User: The target is a Nas2 N-terminal domain-containing protein from Acariformes: MMSSDTANDRQQALRKELLDLNSQRSKLENDIKEWQSILASQSVGMNDSLVDNNGFPRNDIDIHQIRIARNKIICLNNDIKILMTQIEEKLFAFHDLAKSQDNTNDTNSHK

The starting binder is this nanobody: EVQLVESGGGLVQPGGSLRLSCAASGFTIEDTGVIGWVRRAPGKGEELVARLFVVIPWTSYADSVKGRFTISADISKNTAYLQMNSLRVEDTAVYYCAKSSPPSIFRPNYFDYWGQGTLVTVSS

Predicted complex (target, then binder):
């Protein structure tokens, strides 16, 4: 039988890991918002054309800044996907630990 | 024994607000994977309205309610809430609180425990 102190320690460790990962996700989302505001300041989205009707680079926008912002947003979105996968794995572990403690506590009760 | 008891439903006019409560017993909401609110309107199937991963915390909402509904929890009371603002006639439904184990972010949750439901009627 695992002692309740040892199981509680593991549960607290998993909770701390989840809080840390979620804080990292929140920071990445804020970083994305900052880069998105750069696109919004020039009224250009992720997929708008950067050339005019004649095929020349548009001169009403800062193309270099837009390409940097688009790339940063793509990279940050990929980082968030990886982080969310890590969060899901830790959530399963946290839940499995809580479920195991319930089964141990109910071995004689059978509710 | 796991139990979920909803309260706070009632009759409200369009544009009004209600707060639903879901009191949990038999488990600690912090230890569960997901608490969710699901609604069933007459003649329609079930719609997952909101879910909360309490430990993180993290929330997600159906598109039909984004910006109007807020799910939250009070760990000290072992209770989850659904704040419903700017209510519309189409929000009329029986609202169920449910918990899911195991948690899944990328796939639909399968709720294994449900409350009895609370009726929300939005009508002039």
């Amino acid at each position: 039988m695992m002692s309740s102190d040892t199981a509680n320690d593991r549960q607290q460790a998993l909770r701390k890991e989840l809080l840390d990962l979620n804080s990292q996700r929140s920071k990445l989302e804020n970083d994305i918002k900052e880069w998105q505001s750069i696109l919004a300041s020039q009224s250009v989205g992720m997929n708008d054309s950067l050339v005019d009707n004649n095929g020349f680079p548009r001169n009403d926008i800062d193309i270099h800044q837009i390409r940097i912002a688009r790339n940063k947003i793509i990279c940050l979105n990929n980082d968030i996907k990886i982080l969310m996968t890590q969060i899901e794995e830790k959530l399963f572990a946290f839940h499995d630990l809580a479920k195991s403690q319930d089964n141990t506590n109910d071995t004689n009760s059978h509710k | 024994e796991v139990q979920l008891v909803e309260s706070g439903g009632g009759l409200v006019q369009p544009g009004g607000s209600l707060r639903l409560s879901c009191a949990a017993s038999g488990f600690t909401i912090e230890d569960t994977g997901v608490i969710g609110w699901v609604r069933r309107a007459p003649g329609k199937g079930e719609e997952l309205v909101a879910r909360l991963f309490v430990v993180i915390p993290w929330t997600s909402y159906a598109d039909s309610v984004k910006g109007r509904f807020t799910i939250s929890a009070d760990i000290s009371k072992n209770t989850a809430y659904l704040q419903m603002n700017s209510l519309r006639v189409e929000d009329t439904a029986v609202y169920y609180c449910a918990k899911s184990s195991p948690p899944s972010i990328f796939r639909p949750n399968y709720f294994d425990y449900w409350g009895q439901g609370t009726l929300v009627t939005v009508s002039s």

Where do they meet?

Reply: On a helical surface of the target. The binder's CDR2 lies against target R15, L18, N22, M84, I87, L91 and F94, while CDR3 covers target M84, T85, E88, L91, F92 and H95. In CDR1, binder E30 forms a salt bridge with target R15. Numbering is sequential along each chain, with no antibody scheme.

All structures and outcomes here are computed, not measured. Each mutant is compared with the parent sequence, meaning the best binder design so far.

User: In your opinion, do S104D and F106I push affinity up or down?

Reply: Down, by prediction. In the parent sequence, F106 rests against target M84, T85 and E88, while S104 grazes target E88 and F92. The mutant cannot be placed reliably, so any explanation is tentative: isoleucine may cover less surface than the ring, and aspartate may repel target E88.

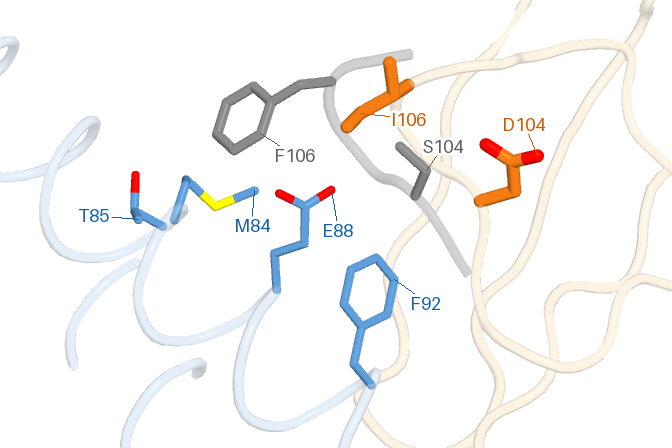
S104D and F106I overlaid on the parent pose near target M84, T85, E88 and F92, with old side chains gray, new ones orange and target residues blue. Each close-up shows one of several predicted models, with close polar atoms joined by dashes; the text goes by what most predictions agree on, which may be fewer bonds.

User: Predict the direction in which P102D shifts affinity.

Reply: Upward; predicted affinity rises sharply. This CDR3 proline sits against target F92, whereas the aspartate only brushes it, so the contacts do not explain the gain. P102D joins the parent sequence.

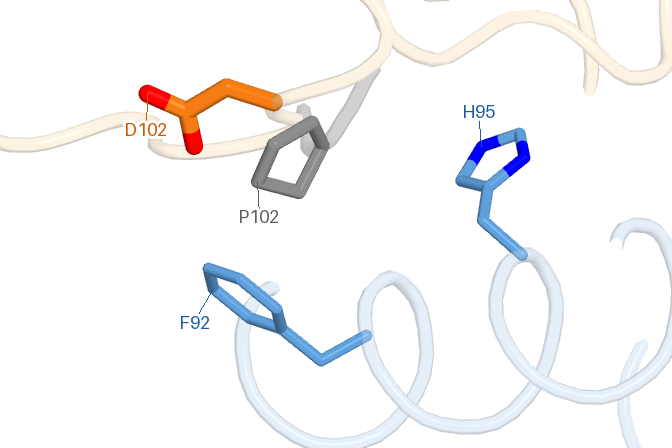
P102D beside target F92 and H95.

User: Do E30D and R107N strengthen the binder's hold?

Reply: No, modelled binding gets much weaker. Beforehand, E30 pairs with target R15, and R107 in CDR3 has only slight contact with target F92. With no trustworthy pose for the mutant, this pair alone cannot show which mutation does the harm.

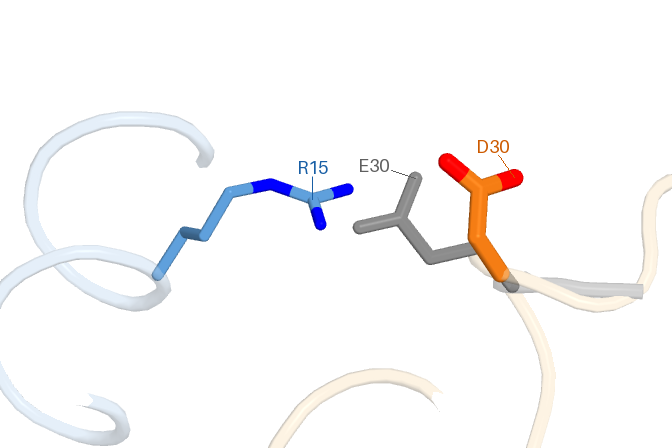
E30D beside target R15.

User: With D31Y and P57G, is binding tightened or loosened?

Reply: Tightened, by the look of the prediction. Y31 in CDR1 keeps the backbone hydrogen bond to target H95 and adds packing against target Q11, F94 and A98, a partly nonpolar patch that plausibly suits a ring better than a charge. G57 loses the proline's backbone bond to target N22, and binder I56 shifts from target L91 to L18. Neither mutation can be credited separately, and both carry forward.

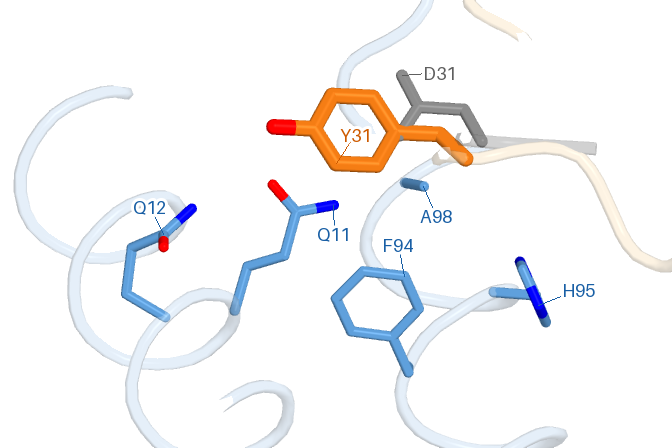
D31Y among target Q11, Q12, F94, H95 and A98.

User: Would P103A and S104L strengthen the binder's grip?

Reply: No, they are predicted to weaken it greatly. P103 nestles against target L91, F92 and H95, but alanine reaches only the first two. L104 gains packing on target F92. Binder S101 gains a backbone bond to target H95, while binder T32 and F106 lose theirs to target H95 and E88, respectively. Losing the rigid proline may unsettle the loop, though either mutation could contribute.

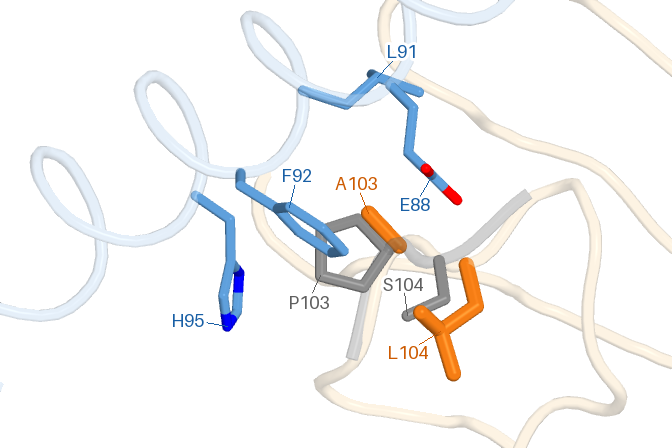
P103A and S104L near target E88, L91, F92 and H95.

User: What is your view of I56L with S104K: affinity up or down?

Reply: Far down, as computed. L56 still meets target L18 and N22 and adds L91, but lacks the isoleucine's backbone bond to N22. K104, like serine, only skims target E88 and F92. Binder T32 and F106 also lose their backbone bonds to the target. These losses may outweigh new contacts from binder E30 to target R15 and binder W58 to target N22.

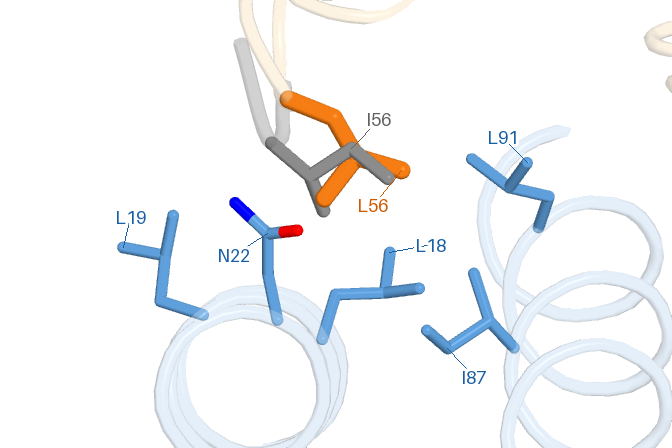
I56L among target L18, L19, N22, I87 and L91.

User: Which way do you predict I56W and S104Y shift affinity?

Reply: Downward; a steep drop is expected. I56 fits against target L18 and N22, and S104 lies at the fringe by target E88 and F92. Two bulky rings may be hard to accommodate, but there is no dependable pose to confirm crowding.

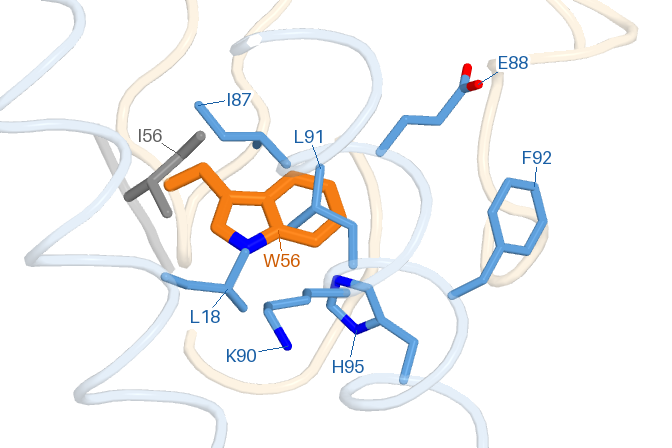
I56W overlaid on the parent pose, with target L18, I87, E88, K90, L91, F92 and H95.

User: Do P103T and I105Y strengthen the hold on the target?

Reply: No, predicted binding gets far weaker. T103 keeps target L91 but gives up F92 and H95. Y105 retains the isoleucine's contacts with target M84 and E88 but loses L91, and binder T32 loses its backbone bond to target H95. Both replacements are more polar and differently shaped, which may suit this largely hydrophobic patch poorly.

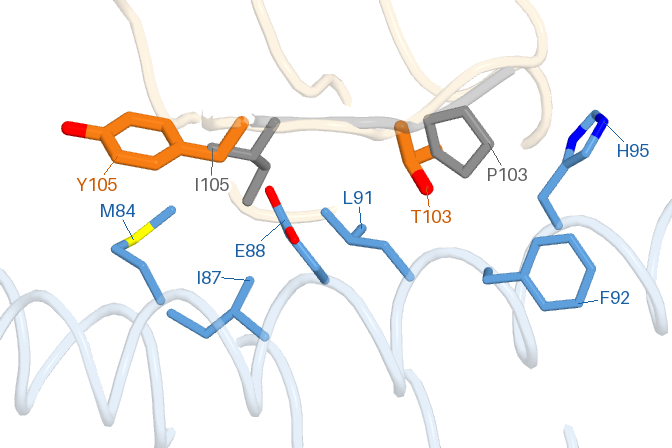
P103T and I105Y near target M84, I87, E88, L91, F92 and H95.

User: With G33V and I56P, does binding tighten or loosen?

Reply: It loosens greatly in the prediction, and the mutant's placement is uncertain. G33 in CDR1 lightly touches target H95, and valine may be too large there. Proline has no backbone NH and restricts the loop, so it could disrupt how I56 packs against target L18 and bonds to target N22.

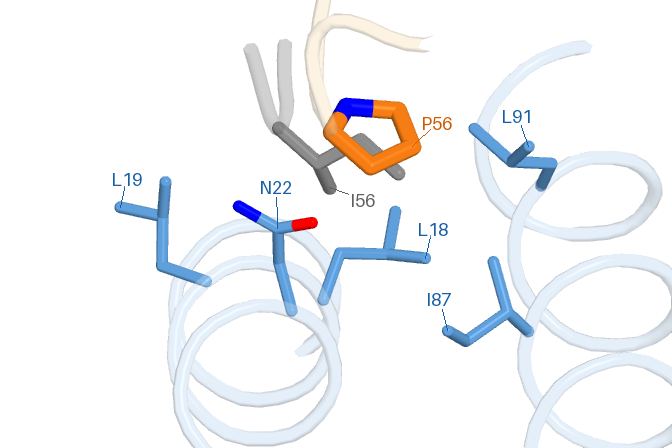
I56P among target L18, L19, N22, I87 and L91.

User: Would S104K alone strengthen the grip?

Reply: No, it weakens the modelled grip. Lysine lies against target F92 more fully than serine does, binder D102 also settles there, and binder S101 gains a backbone bond to target H95. However, binder T32 loses its bond to that histidine, and binder I105 comes off target L91. Extra contact at the edge may cost a better fit at the centre. The earlier pairing with I56L fares worse still, suggesting that leucine adds its own penalty.

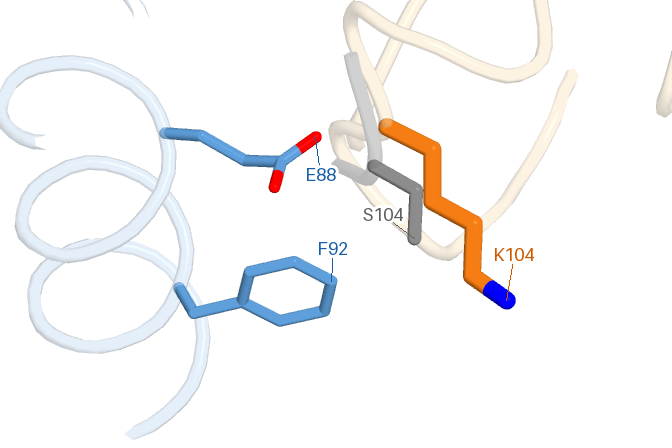
S104K beside target E88 and F92.

User: Do you think G33A and L52I push affinity up or down?

Reply: Up, according to the prediction. Alanine's methyl group packs against target H95, which glycine scarcely reaches. Position 52 in CDR2 makes no lasting target contact with either side chain, so any effect there is probably indirect. The gain comes despite binder Y31 leaving target Q11 and binder T32 losing its bond to target H95. The methyl is a plausible cause but is not tested alone. Both mutations enter the parent sequence.

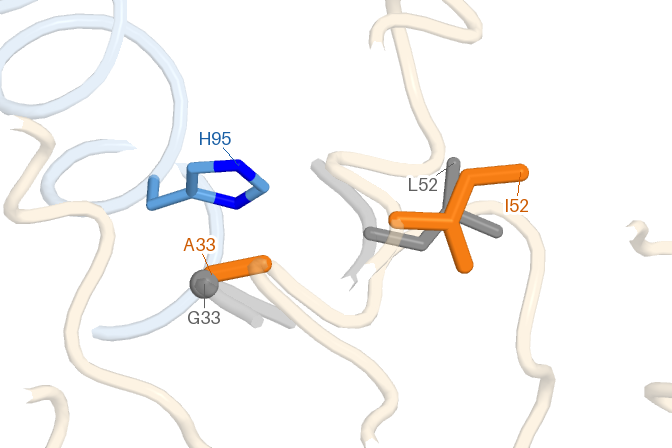
G33A and L52I with target H95.

User: Predict how T32K shifts affinity.

Reply: Downward; computed affinity drops. Threonine only grazes target H95, while lysine forms a salt bridge with the target's own D102. Binder Y31 regains target Q11, but binder A33 comes away from target H95. The new charge pair apparently fails to make up for disturbing CDR1.

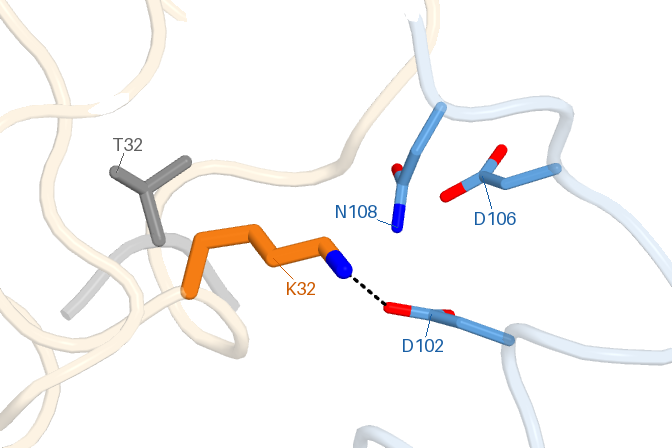
T32K with target D102, D106 and N108.

User: Do S104F and F106I strengthen the binder's hold?

Reply: No, binding is predicted to weaken. F104 and binder D102 gain packing against target F92. I106 keeps the backbone bond to target E88 but loses the ring's packing across target M84, T85 and E88. Both mutants containing F106I fall behind, which suggests the ring matters, although both also alter S104.

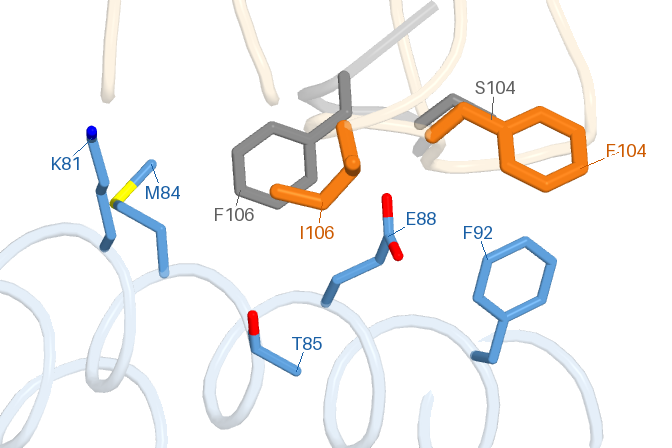
S104F and F106I near target K81, M84, T85, E88 and F92.

User: With V55L and D102S, is binding tightened or loosened?

Reply: Seemingly neither, as modelled. Leucine meets target R15 and F94 just as valine does, and serine brushes target F92 just as aspartate does, though binder I105 loses target L91. This hints that the P102D gain owes more to removing proline than to adding charge. The parent sequence stays as it is.

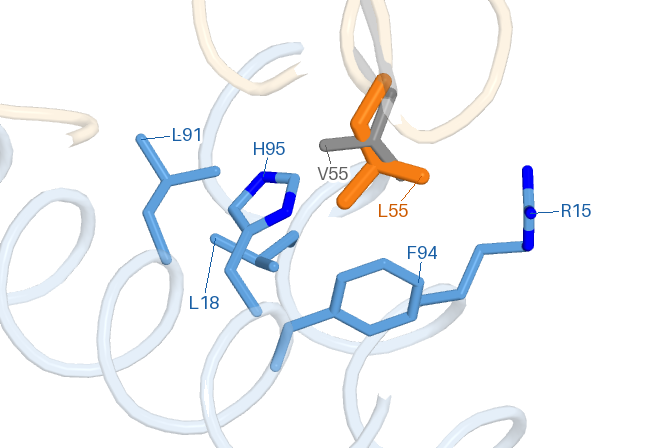
V55L among target R15, L18, L91, F94 and H95.

User: Would P103V strengthen the grip on the target?

Reply: No, the predicted grip is far weaker. Valine touches the same target residues as proline, L91, F92 and H95, although binder A33 loses its packing on that histidine. Hydrophobic contact alone seems insufficient here. A need for proline's shape and backbone constraint would also fit the mutants carrying alanine and threonine.

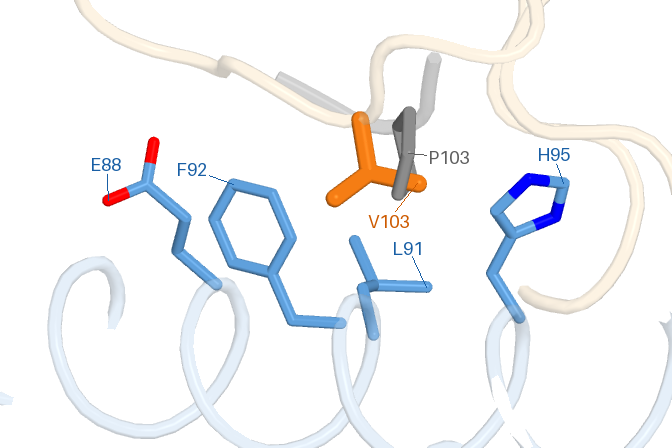
P103V near target E88, L91, F92 and H95.

User: What is your opinion of E30D with T32H: affinity up or down?

Reply: Down, by computation. The salt bridge from position 30 to target R15 disappears, H32 lacks even the threonine's light touch on target H95, and binder A33 also leaves that histidine. CDR1 appears to sit less snugly overall.

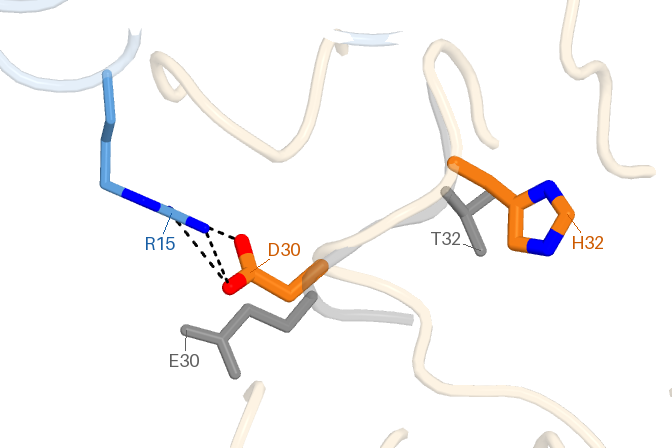
E30D and T32H with target R15.

User: Predict the direction in which E30D alone shifts affinity.

Reply: Neither direction; predicted affinity is about the same, and E30 stays. The shorter aspartate still forms the salt bridge with target R15. That implicates T32H, alone or in combination, in the previous loss. It also casts suspicion on R107N in the earlier pair, though that mutant has a different parent sequence.

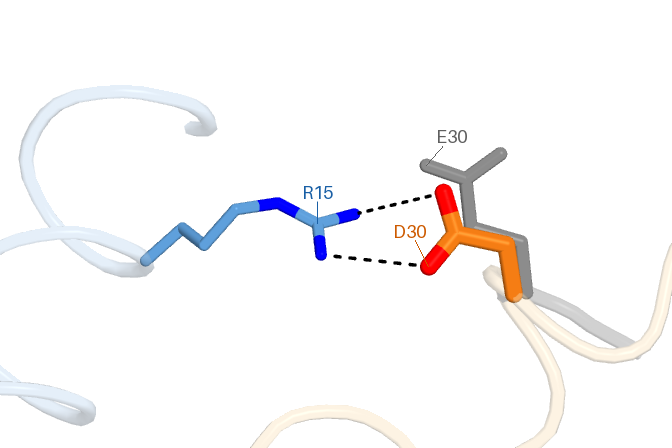
E30D next to target R15.

User: Which design comes out best overall?

Reply: The one carrying D31Y, G33A, L52I, P57G and P102D: EVQLVESGGGLVQPGGSLRLSCAASGFTIEYTAVIGWVRRAPGKGEELVARIFVVIGWTSYADSVKGRFTISADISKNTAYLQMNSLRVEDTAVYYCAKSSDPSIFRPNYFDYWGQGTLVTVSS

It is predicted to bind far better than the starting design, with moderate confidence in the modelled interface.

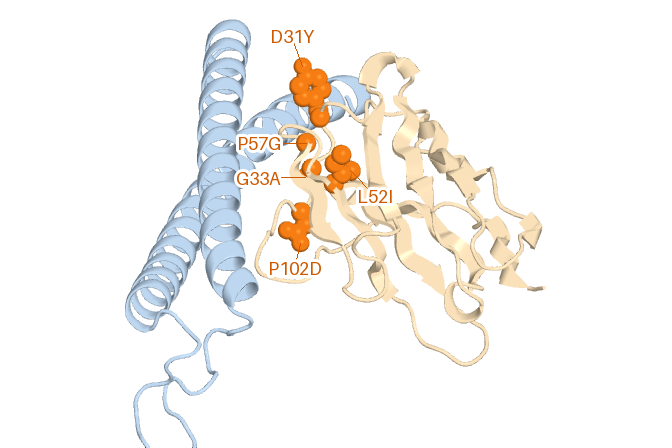
The whole final complex, with the target pale blue, the binder pale orange and side chains that differ from the start as orange spheres.

User: What does this target want from a binder?

Reply: The predictions favor closely fitted hydrophobic side chains across its helices, supported by backbone hydrogen bonds. In CDR3, that means a proline at 103 against target L91, F92 and H95, an aliphatic I105 against target M84, I87 and L91, and probably an aromatic F106 over target M84 and T85. Those last two binder residues also make backbone bonds to target E88.

In CDR2, they favor isoleucine at 56, which contacts target L18 and L19 and bonds to target N22. Valine, or apparently leucine, at 55 covers target R15 and F94. The binder's F53 ring meets target L91 and its W58 ring meets target R25 and M84, though neither is varied. In CDR1, they favor an acidic residue at 30 for target R15, tyrosine at 31 against target F94, and a small alanine at 33 against target H95. The evidence for those last two comes paired with G57 and I52, respectively.

The predictions argue against proline at binder position 102, replacing P103 or I56, putting lysine or histidine at 32, and possibly losing R107. Every mutant that enlarges S104 also fares worse, even when it gains contact with target F92, so added contact at the rim seems less valuable than preserving the central fit.